Side-chain substitutions in a minibinder designed against PilT

Target, the bacterial twitching motility protein PilT (possibly a single domain of it): MKLLLDTHTFLWLDGSPEQLSPVALSACEESGNQLYLSVVSAWEIQIKHQINRLQLDVPLDKMIQGQRFTNDLNILSVELHHIYMLQQLPLHHNDPFDRLLIAQAKAEHMQLVSADGRFEPYLVDVIW

Starting design, a minibinder of 63 residues: SDDVRRALRKFRRAVRKGDPDAGADLAELLRAVARGDASDDELFFIRRVLRNYLRAYRKRLAQ

Folding the sequences together gives this model.
């Protein structure tokens, strides 16, 4: 399966894996699955860290390198067809980072790994 | 190294499943680290994984 992490799930996987459900953690650690972090999530983390809304215990580049080593993490770039997918999404009052993640998950046929129940109305496949 | 990565996955699986024999998988991981030529970065990543998963294991045992 192709798995797309939301921002919070990535941070938990790296620093607090006990915060993932047993199903989510098992899916992320399964070698047969392809694990992805969007550059959108990396950008969100960088912004929140710079404005003191998120504390990091290690630099973001070390978090990513570590997950490449332990879980074969892949980085998902943003492509124009992801942006075009946004046109098909309902207009809910969601965070623009979340909306783009949903668009990427739909466009790339990925399952989203997230504890956030607000993704359910978008009819995206969600694991938790 | 591939041996270290394999032993690390086995240990993480044992912790996730609450396997009472996770200590044997930890011992195997430590032996693989002692044999391998892990880089300083890889040792740092392994130490972080061990810290986080041992904390998770202790939390399960406290239930």

The site combined an uncharged patch around target residues G66, F69 and T70 with several acidic side chains, among them D14, E18, E29, D57 and D72. Binder helix 1 presented arginines to target E29 and D72. Binder helix 3 laid hydrophobic residues against the uncharged patch and target V58, then continued past target residues 14 to 18 with largely polar contacts.

All structures and binding effects described here were computed rather than measured. Each trial made one substitution in the template, meaning the best design up to that point.

Trial 1. I would call F45→W a loss for predicted binding. In helix 3, the phenylalanine had rested against target Q65, G66 and F69. Tryptophan kept those contacts and reached target K62, but binder R12 lost its salt bridge to target E29, and binder R48 its hydrogen bond to the backbone of target D14. The larger ring may have fitted only at the expense of polar contacts elsewhere. F45 was retained.

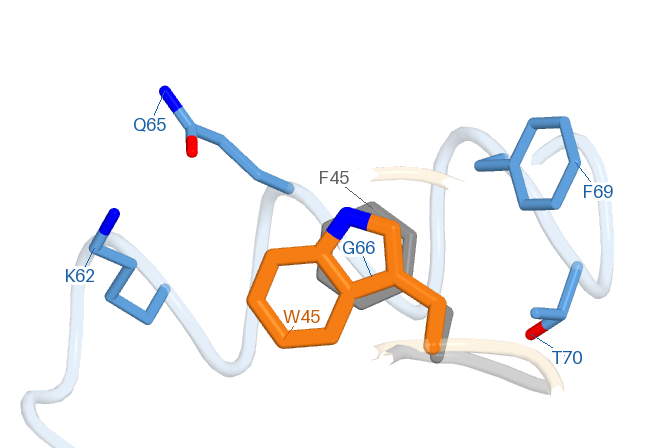
F45→W beside target K62, Q65, G66 and F69, with the old side chain gray, the new one orange and target residues blue. Here and below, any dashes link polar atoms that lie close in one sampled model; the text follows the consensus of the predictions, so the two can differ.

Trial 2. Evaluating R9→K suggested essentially unchanged binding in the model. The arginine, in helix 1, had formed a salt bridge with target D72, whereas lysine only grazed target T70 and D72. That bridge appeared dispensable, perhaps because binder R5 also paired with the same carboxylate. The template stayed as it was.

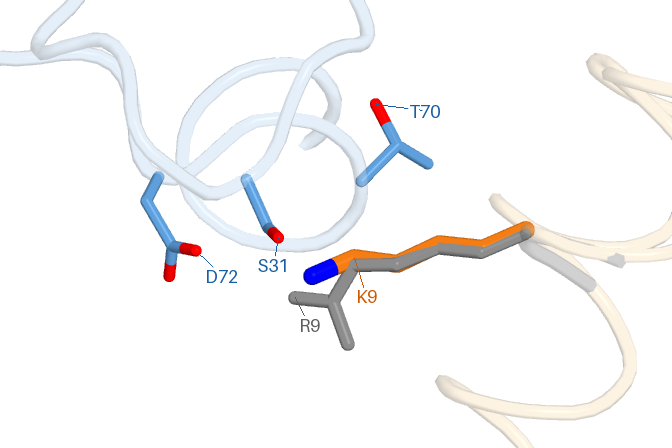
R9→K with target S31, T70 and D72.

Trial 3. The A56→K variant seemed, by prediction, to bind about as strongly as the template. Alanine, late in helix 3, had made only glancing contact with target E18. Lysine found no stable partner despite its complementary charge, and the substitution was not adopted.

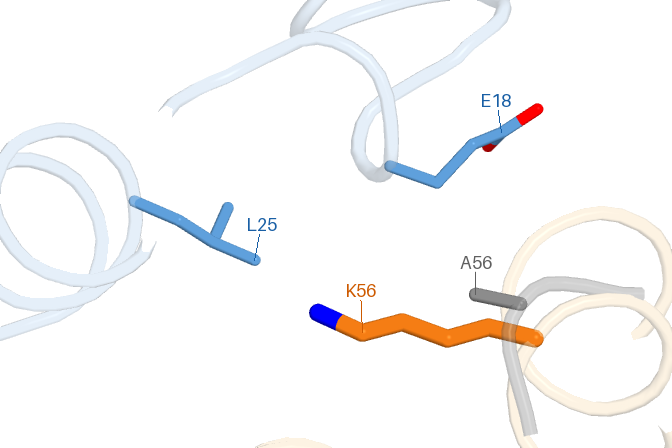
A56→K with target E18 and L25.

Trial 4. R16→K counted as a heavy loss for predicted binding. This helix 1 arginine had lain against target L25 and S26 and formed a salt bridge with target E29. Although lysine preserved the charge, the variant could not be placed reliably on the target, so there were no new contacts to explain the result. The template kept R16.

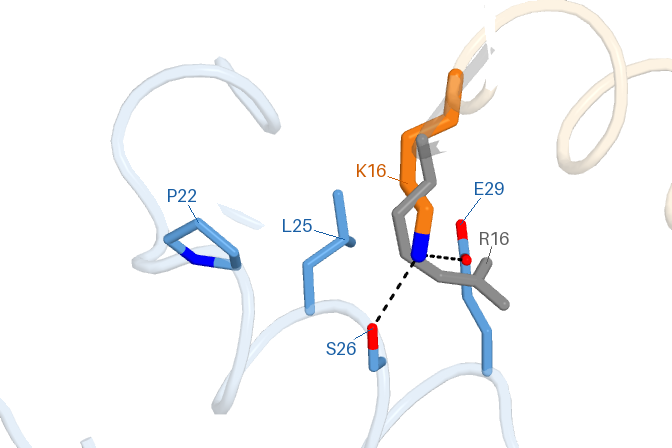
R16→K with target P22, L25, S26 and E29.

Trial 5. Modelling F45→Y suggested much poorer binding. No dependable arrangement of the complex emerged. Tyrosine added only a hydroxyl to the ring that had met target Q65, G66 and F69, and that group may have been costly to bury or too bulky to fit. Together with the tryptophan result, this pointed to a surface suited to plain phenylalanine, which remained.

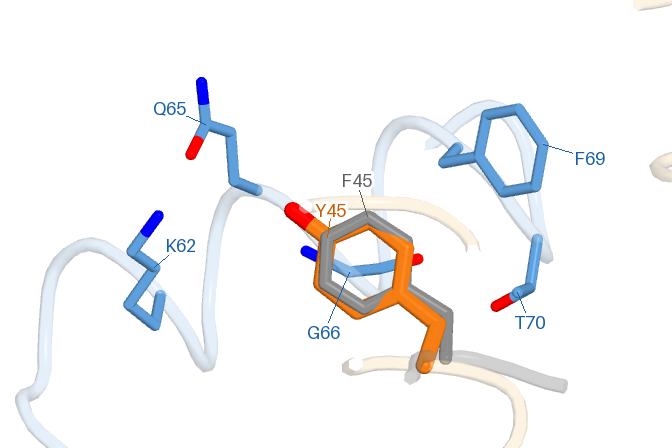
F45→Y with target Q65, G66, F69 and T70.

Trial 6. The R16→I variant was predicted to bind more strongly than the template. Isoleucine gave up the salt bridge to target E29 and the contact with target S26, settling against target L25 and E29. Binder L8 also came against target T70, and binder R13 gained a hydrogen bond to the backbone of target E29. A shorter, uncharged side chain may have let helix 1 seat more favorably. This variant became the template.

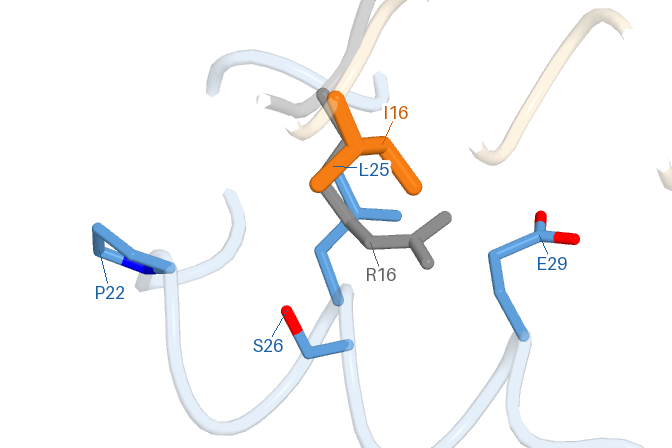
R16→I with target P22, L25, S26 and E29.

Trial 7. I would judge V49→E a severe setback for predicted binding. The valine, in the middle of helix 3, had been in contact with target T70, and the glutamate variant yielded no trustworthy bound structure. A likely cause was the cost of stripping water from a carboxylate to press it against an uncharged surface. V49 stayed.

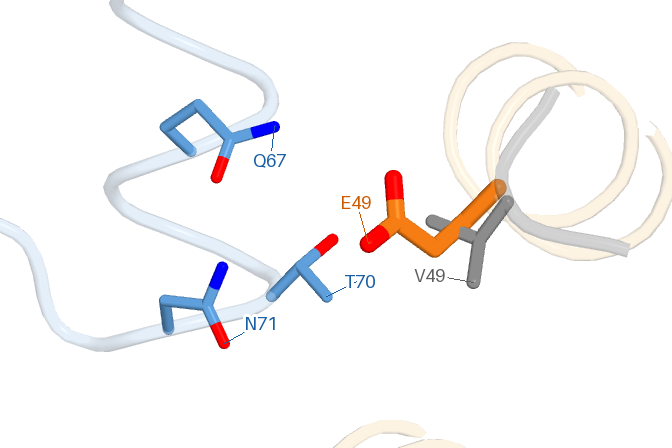
V49→E with target Q67, T70 and N71.

Trial 8. The calculation for R48→Y pointed to much weaker binding. From helix 3, arginine had formed salt bridges with target D14 and D57, donated a hydrogen bond to the D14 backbone and leaned on target V58. Tyrosine still touched V58 and both contacted and hydrogen-bonded to D14, but a neutral phenol could replace neither salt bridge. The missing charge probably contributed to the decline, and the variant was discarded.

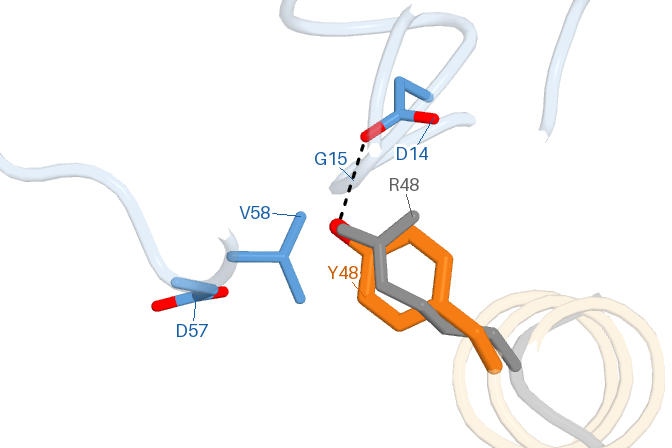
R48→Y with target D14, G15, D57 and V58.

Trial 9. The R12→A variant appeared in the model to bind far less strongly than the template. This helix 1 arginine had linked target E29, through a salt bridge, with the backbone of target T70 and with target N71, through hydrogen bonds. Alanine merely brushed T70, and binder I16 shifted from target L25 and E29 to target L13. The polar network thus seemed to help position the helix. The substitution was dropped.

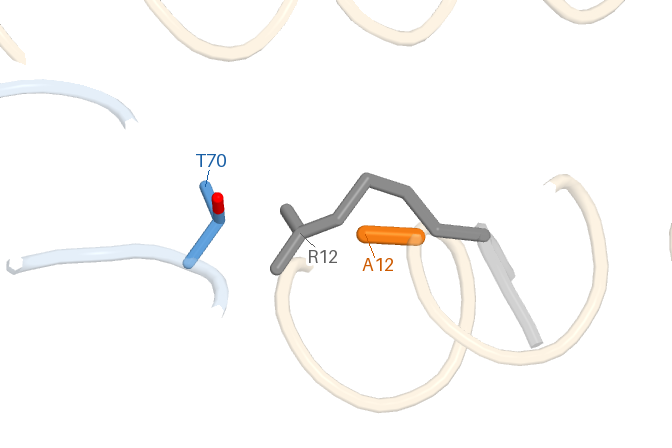
R12→A near target T70, with the old binder superimposed on the new pose.

Trial 10. I would put R48→N down as a loss for predicted binding. The short, neutral asparagine kept none of the arginine's steady contacts with target D14, D57 and V58, and binder R51 also lost its salt bridge to D57. This again suggested a need for a long cationic side chain, although the contacts did not show why asparagine cost less than tyrosine. R48 was kept.

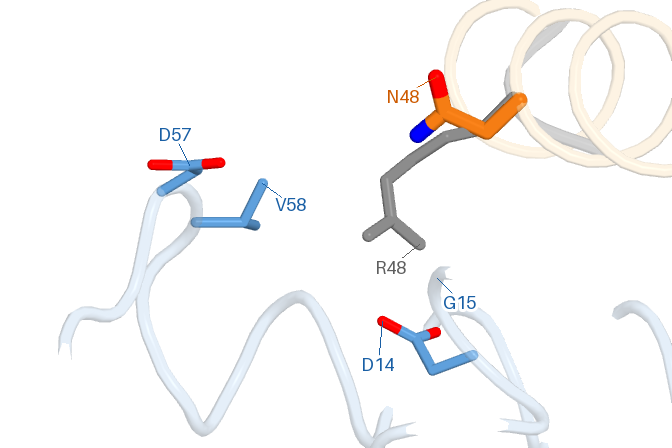
R48→N with target D14, G15, D57 and V58.

Trial 11. Modelling R12→H indicated much poorer binding. Histidine hydrogen-bonded to target E29 and N71 and touched target T70, but lacked the arginine's salt bridge to E29 and its bond to the T70 backbone. Binder I46 and V49 also lost contact with target F69 and T70, respectively. A shorter, mostly neutral side chain was apparently inadequate even when it found polar partners. The template was unchanged.

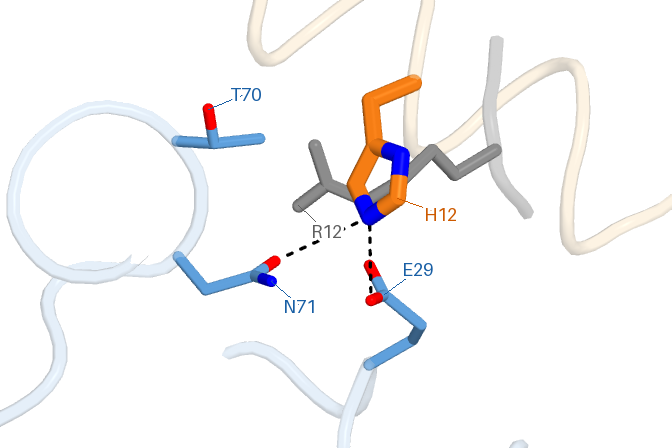
R12→H with target E29, T70 and N71.

Trial 12. The R13→I variant was expected to bind about as well as the template. The arginine, in helix 1, had lain along target E29 and hydrogen-bonded to its backbone, while isoleucine scarcely reached that residue. These contacts seemed to contribute little compared with those of the neighboring binder R12. R13 remained in place.

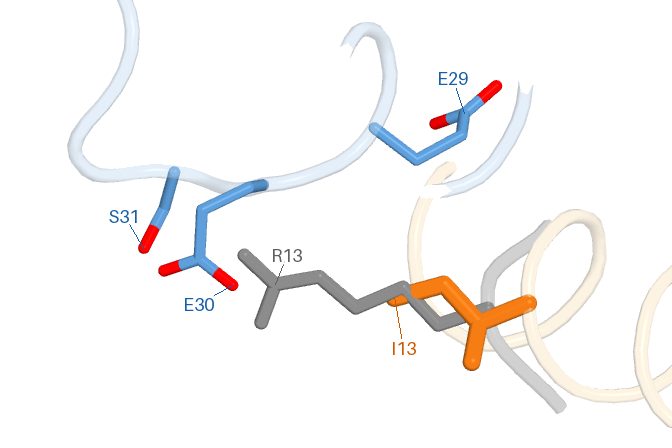
R13→I with target E29, E30 and S31.

Trial 13. I would call R5→Q neutral for predicted binding. Near the start of helix 1, glutamine preserved the hydrogen bond to the backbone of target F69, but gave up the packing against that residue and the salt bridge to target D72. As in trial 2, one bridge to D72 appeared expendable while another was available. The substitution was not carried forward.

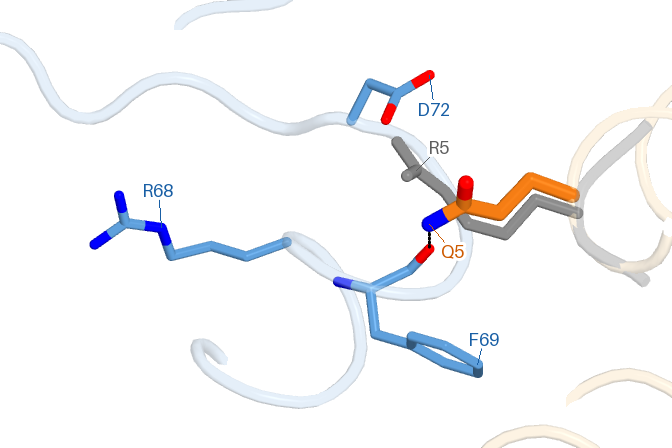
R5→Q with target R68, F69 and D72.

Trial 14. Evaluating I46→W suggested a large fall in predicted binding. The isoleucine, in helix 3, had rested on target F69. Tryptophan made no lasting target contact, binder R5 no longer lay against F69, and binder R13 lost its bond to the backbone of target E29. The indole was probably too large for the space that isoleucine had filled, and the template retained I46.

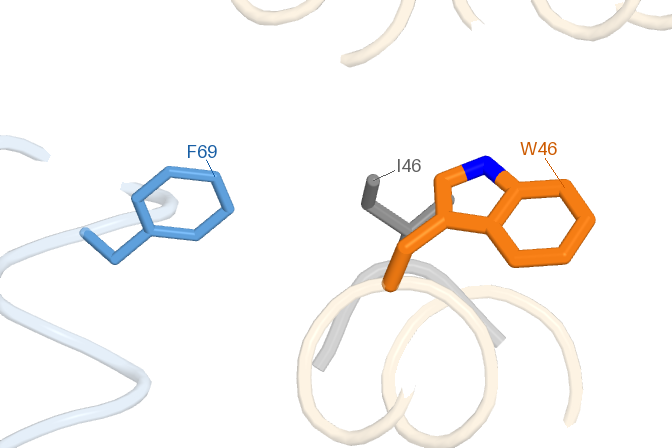
I46→W with target F69.

Trial 15. The Y53→F variant seemed, as computed, to bind less strongly than the template. The helix 3 ring stayed against target P17 and gained contact with target L25, but removing the hydroxyl abolished its hydrogen bond to target E29. The added nonpolar contact apparently did not repay that loss. Y53 was kept.

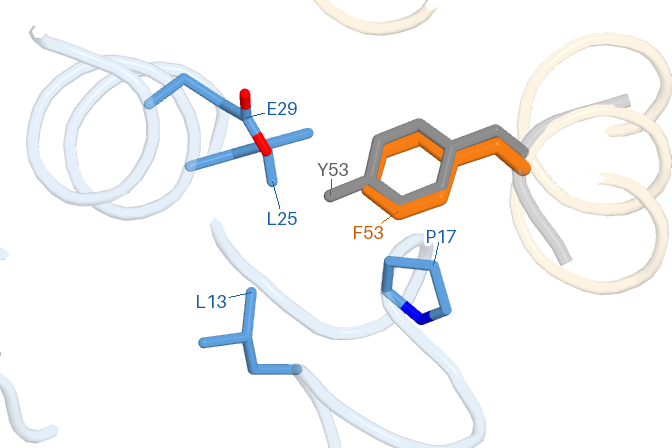
Y53→F with target L13, P17, L25 and E29.

Trial 16. I would count I16→S as a gain for predicted binding. Serine maintained the contacts with target L25 and E29 and added a hydrogen bond to target S26 involving the backbone. Binder Y53 now also lay against L25 and E29, and binder F45 reached target K62. The smaller residue may have allowed a closer local fit, in keeping with the earlier gain from shortening this side chain. The serine variant became the template.

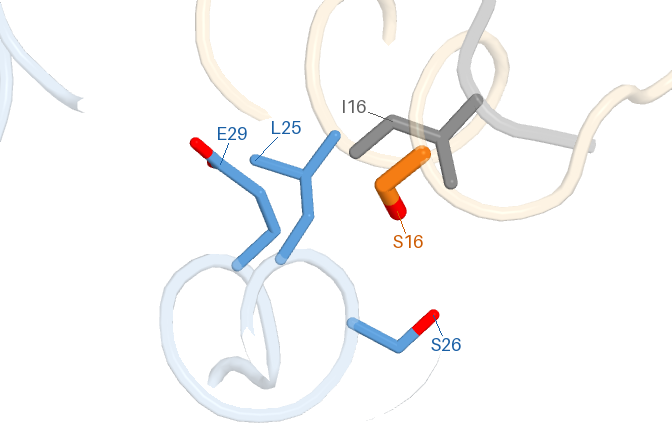
I16→S with target L25, S26 and E29.

Trial 17. Modelling A56→K on this template suggested much poorer binding. Alanine had by now settled against target E18, whereas lysine only skimmed target L25. Binder S16 gained a hydrogen bond to target E29, but binder R12 lost its packing and salt bridge there. The same substitution had been neutral in trial 3, so a closer fit may have removed the room for a long side chain. A56 stayed.

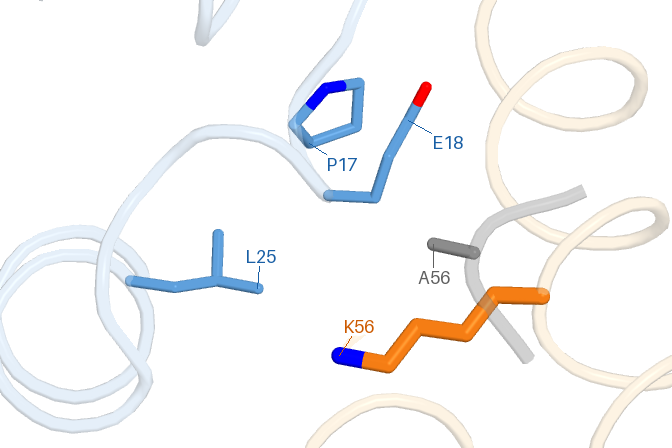
A56→K with target P17, E18 and L25.

Trial 18. The R12→K variant was predicted to bind more strongly than the template. Lysine reproduced the arginine's packing and salt bridge with target E29, along with the hydrogen bonds to target N71 and the T70 backbone. Binder R55 additionally came to rest on target E18. Charge and reach plausibly set lysine apart from alanine and histidine, though the nearly identical contacts did little to explain its advantage over arginine. The substitution was adopted.

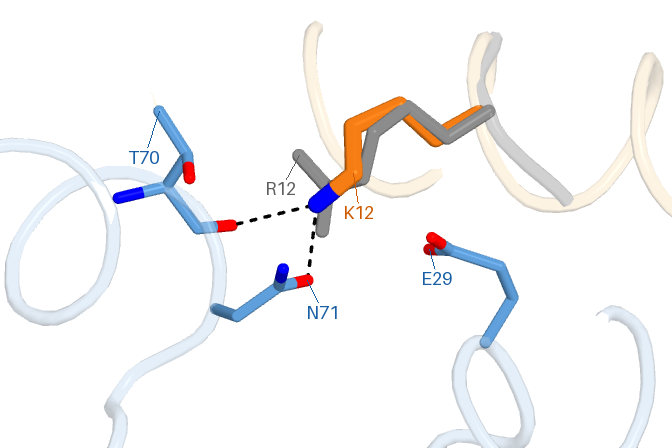
R12→K with target E29, T70 and N71.

The best design overall carried R12→K and R16→S, the latter reached by way of isoleucine. It was predicted to bind far better than the starting design, and its interface was modelled with confidence.

Final design: SDDVRRALRKFKRAVSKGDPDAGADLAELLRAVARGDASDDELFFIRRVLRNYLRAYRKRLAQ

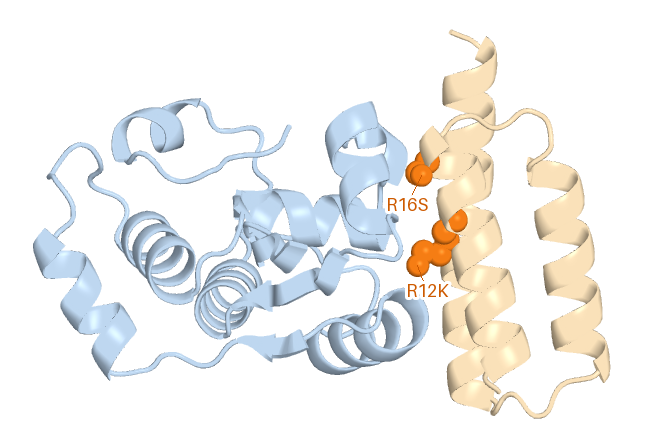
The whole final complex, with the target pale blue, the binder pale orange and the substituted binder side chains K12 and S16 as orange spheres.

On binder helix 1, the predictions favored a long cationic residue at position 12, lysine above arginine, to join target E29, T70 and N71. At binder position 16 they favored a shorter, uncharged side chain beside target L25 and S26, with serine the best of those tried and lysine the worst. Binder positions 5, 9 and 13 each tolerated the single replacement tested.

On binder helix 3, the predictions favored F45, I46 and V49 as a hydrophobic group against target F69 and T70, R48 between target D14 and D57, and Y53 with its hydroxyl directed at target E29. They argued against enlarging that hydrophobic group or making it polar, against removing the charge at binder position 12 or 48, and against replacing binder A56 with lysine once it lay against target E18.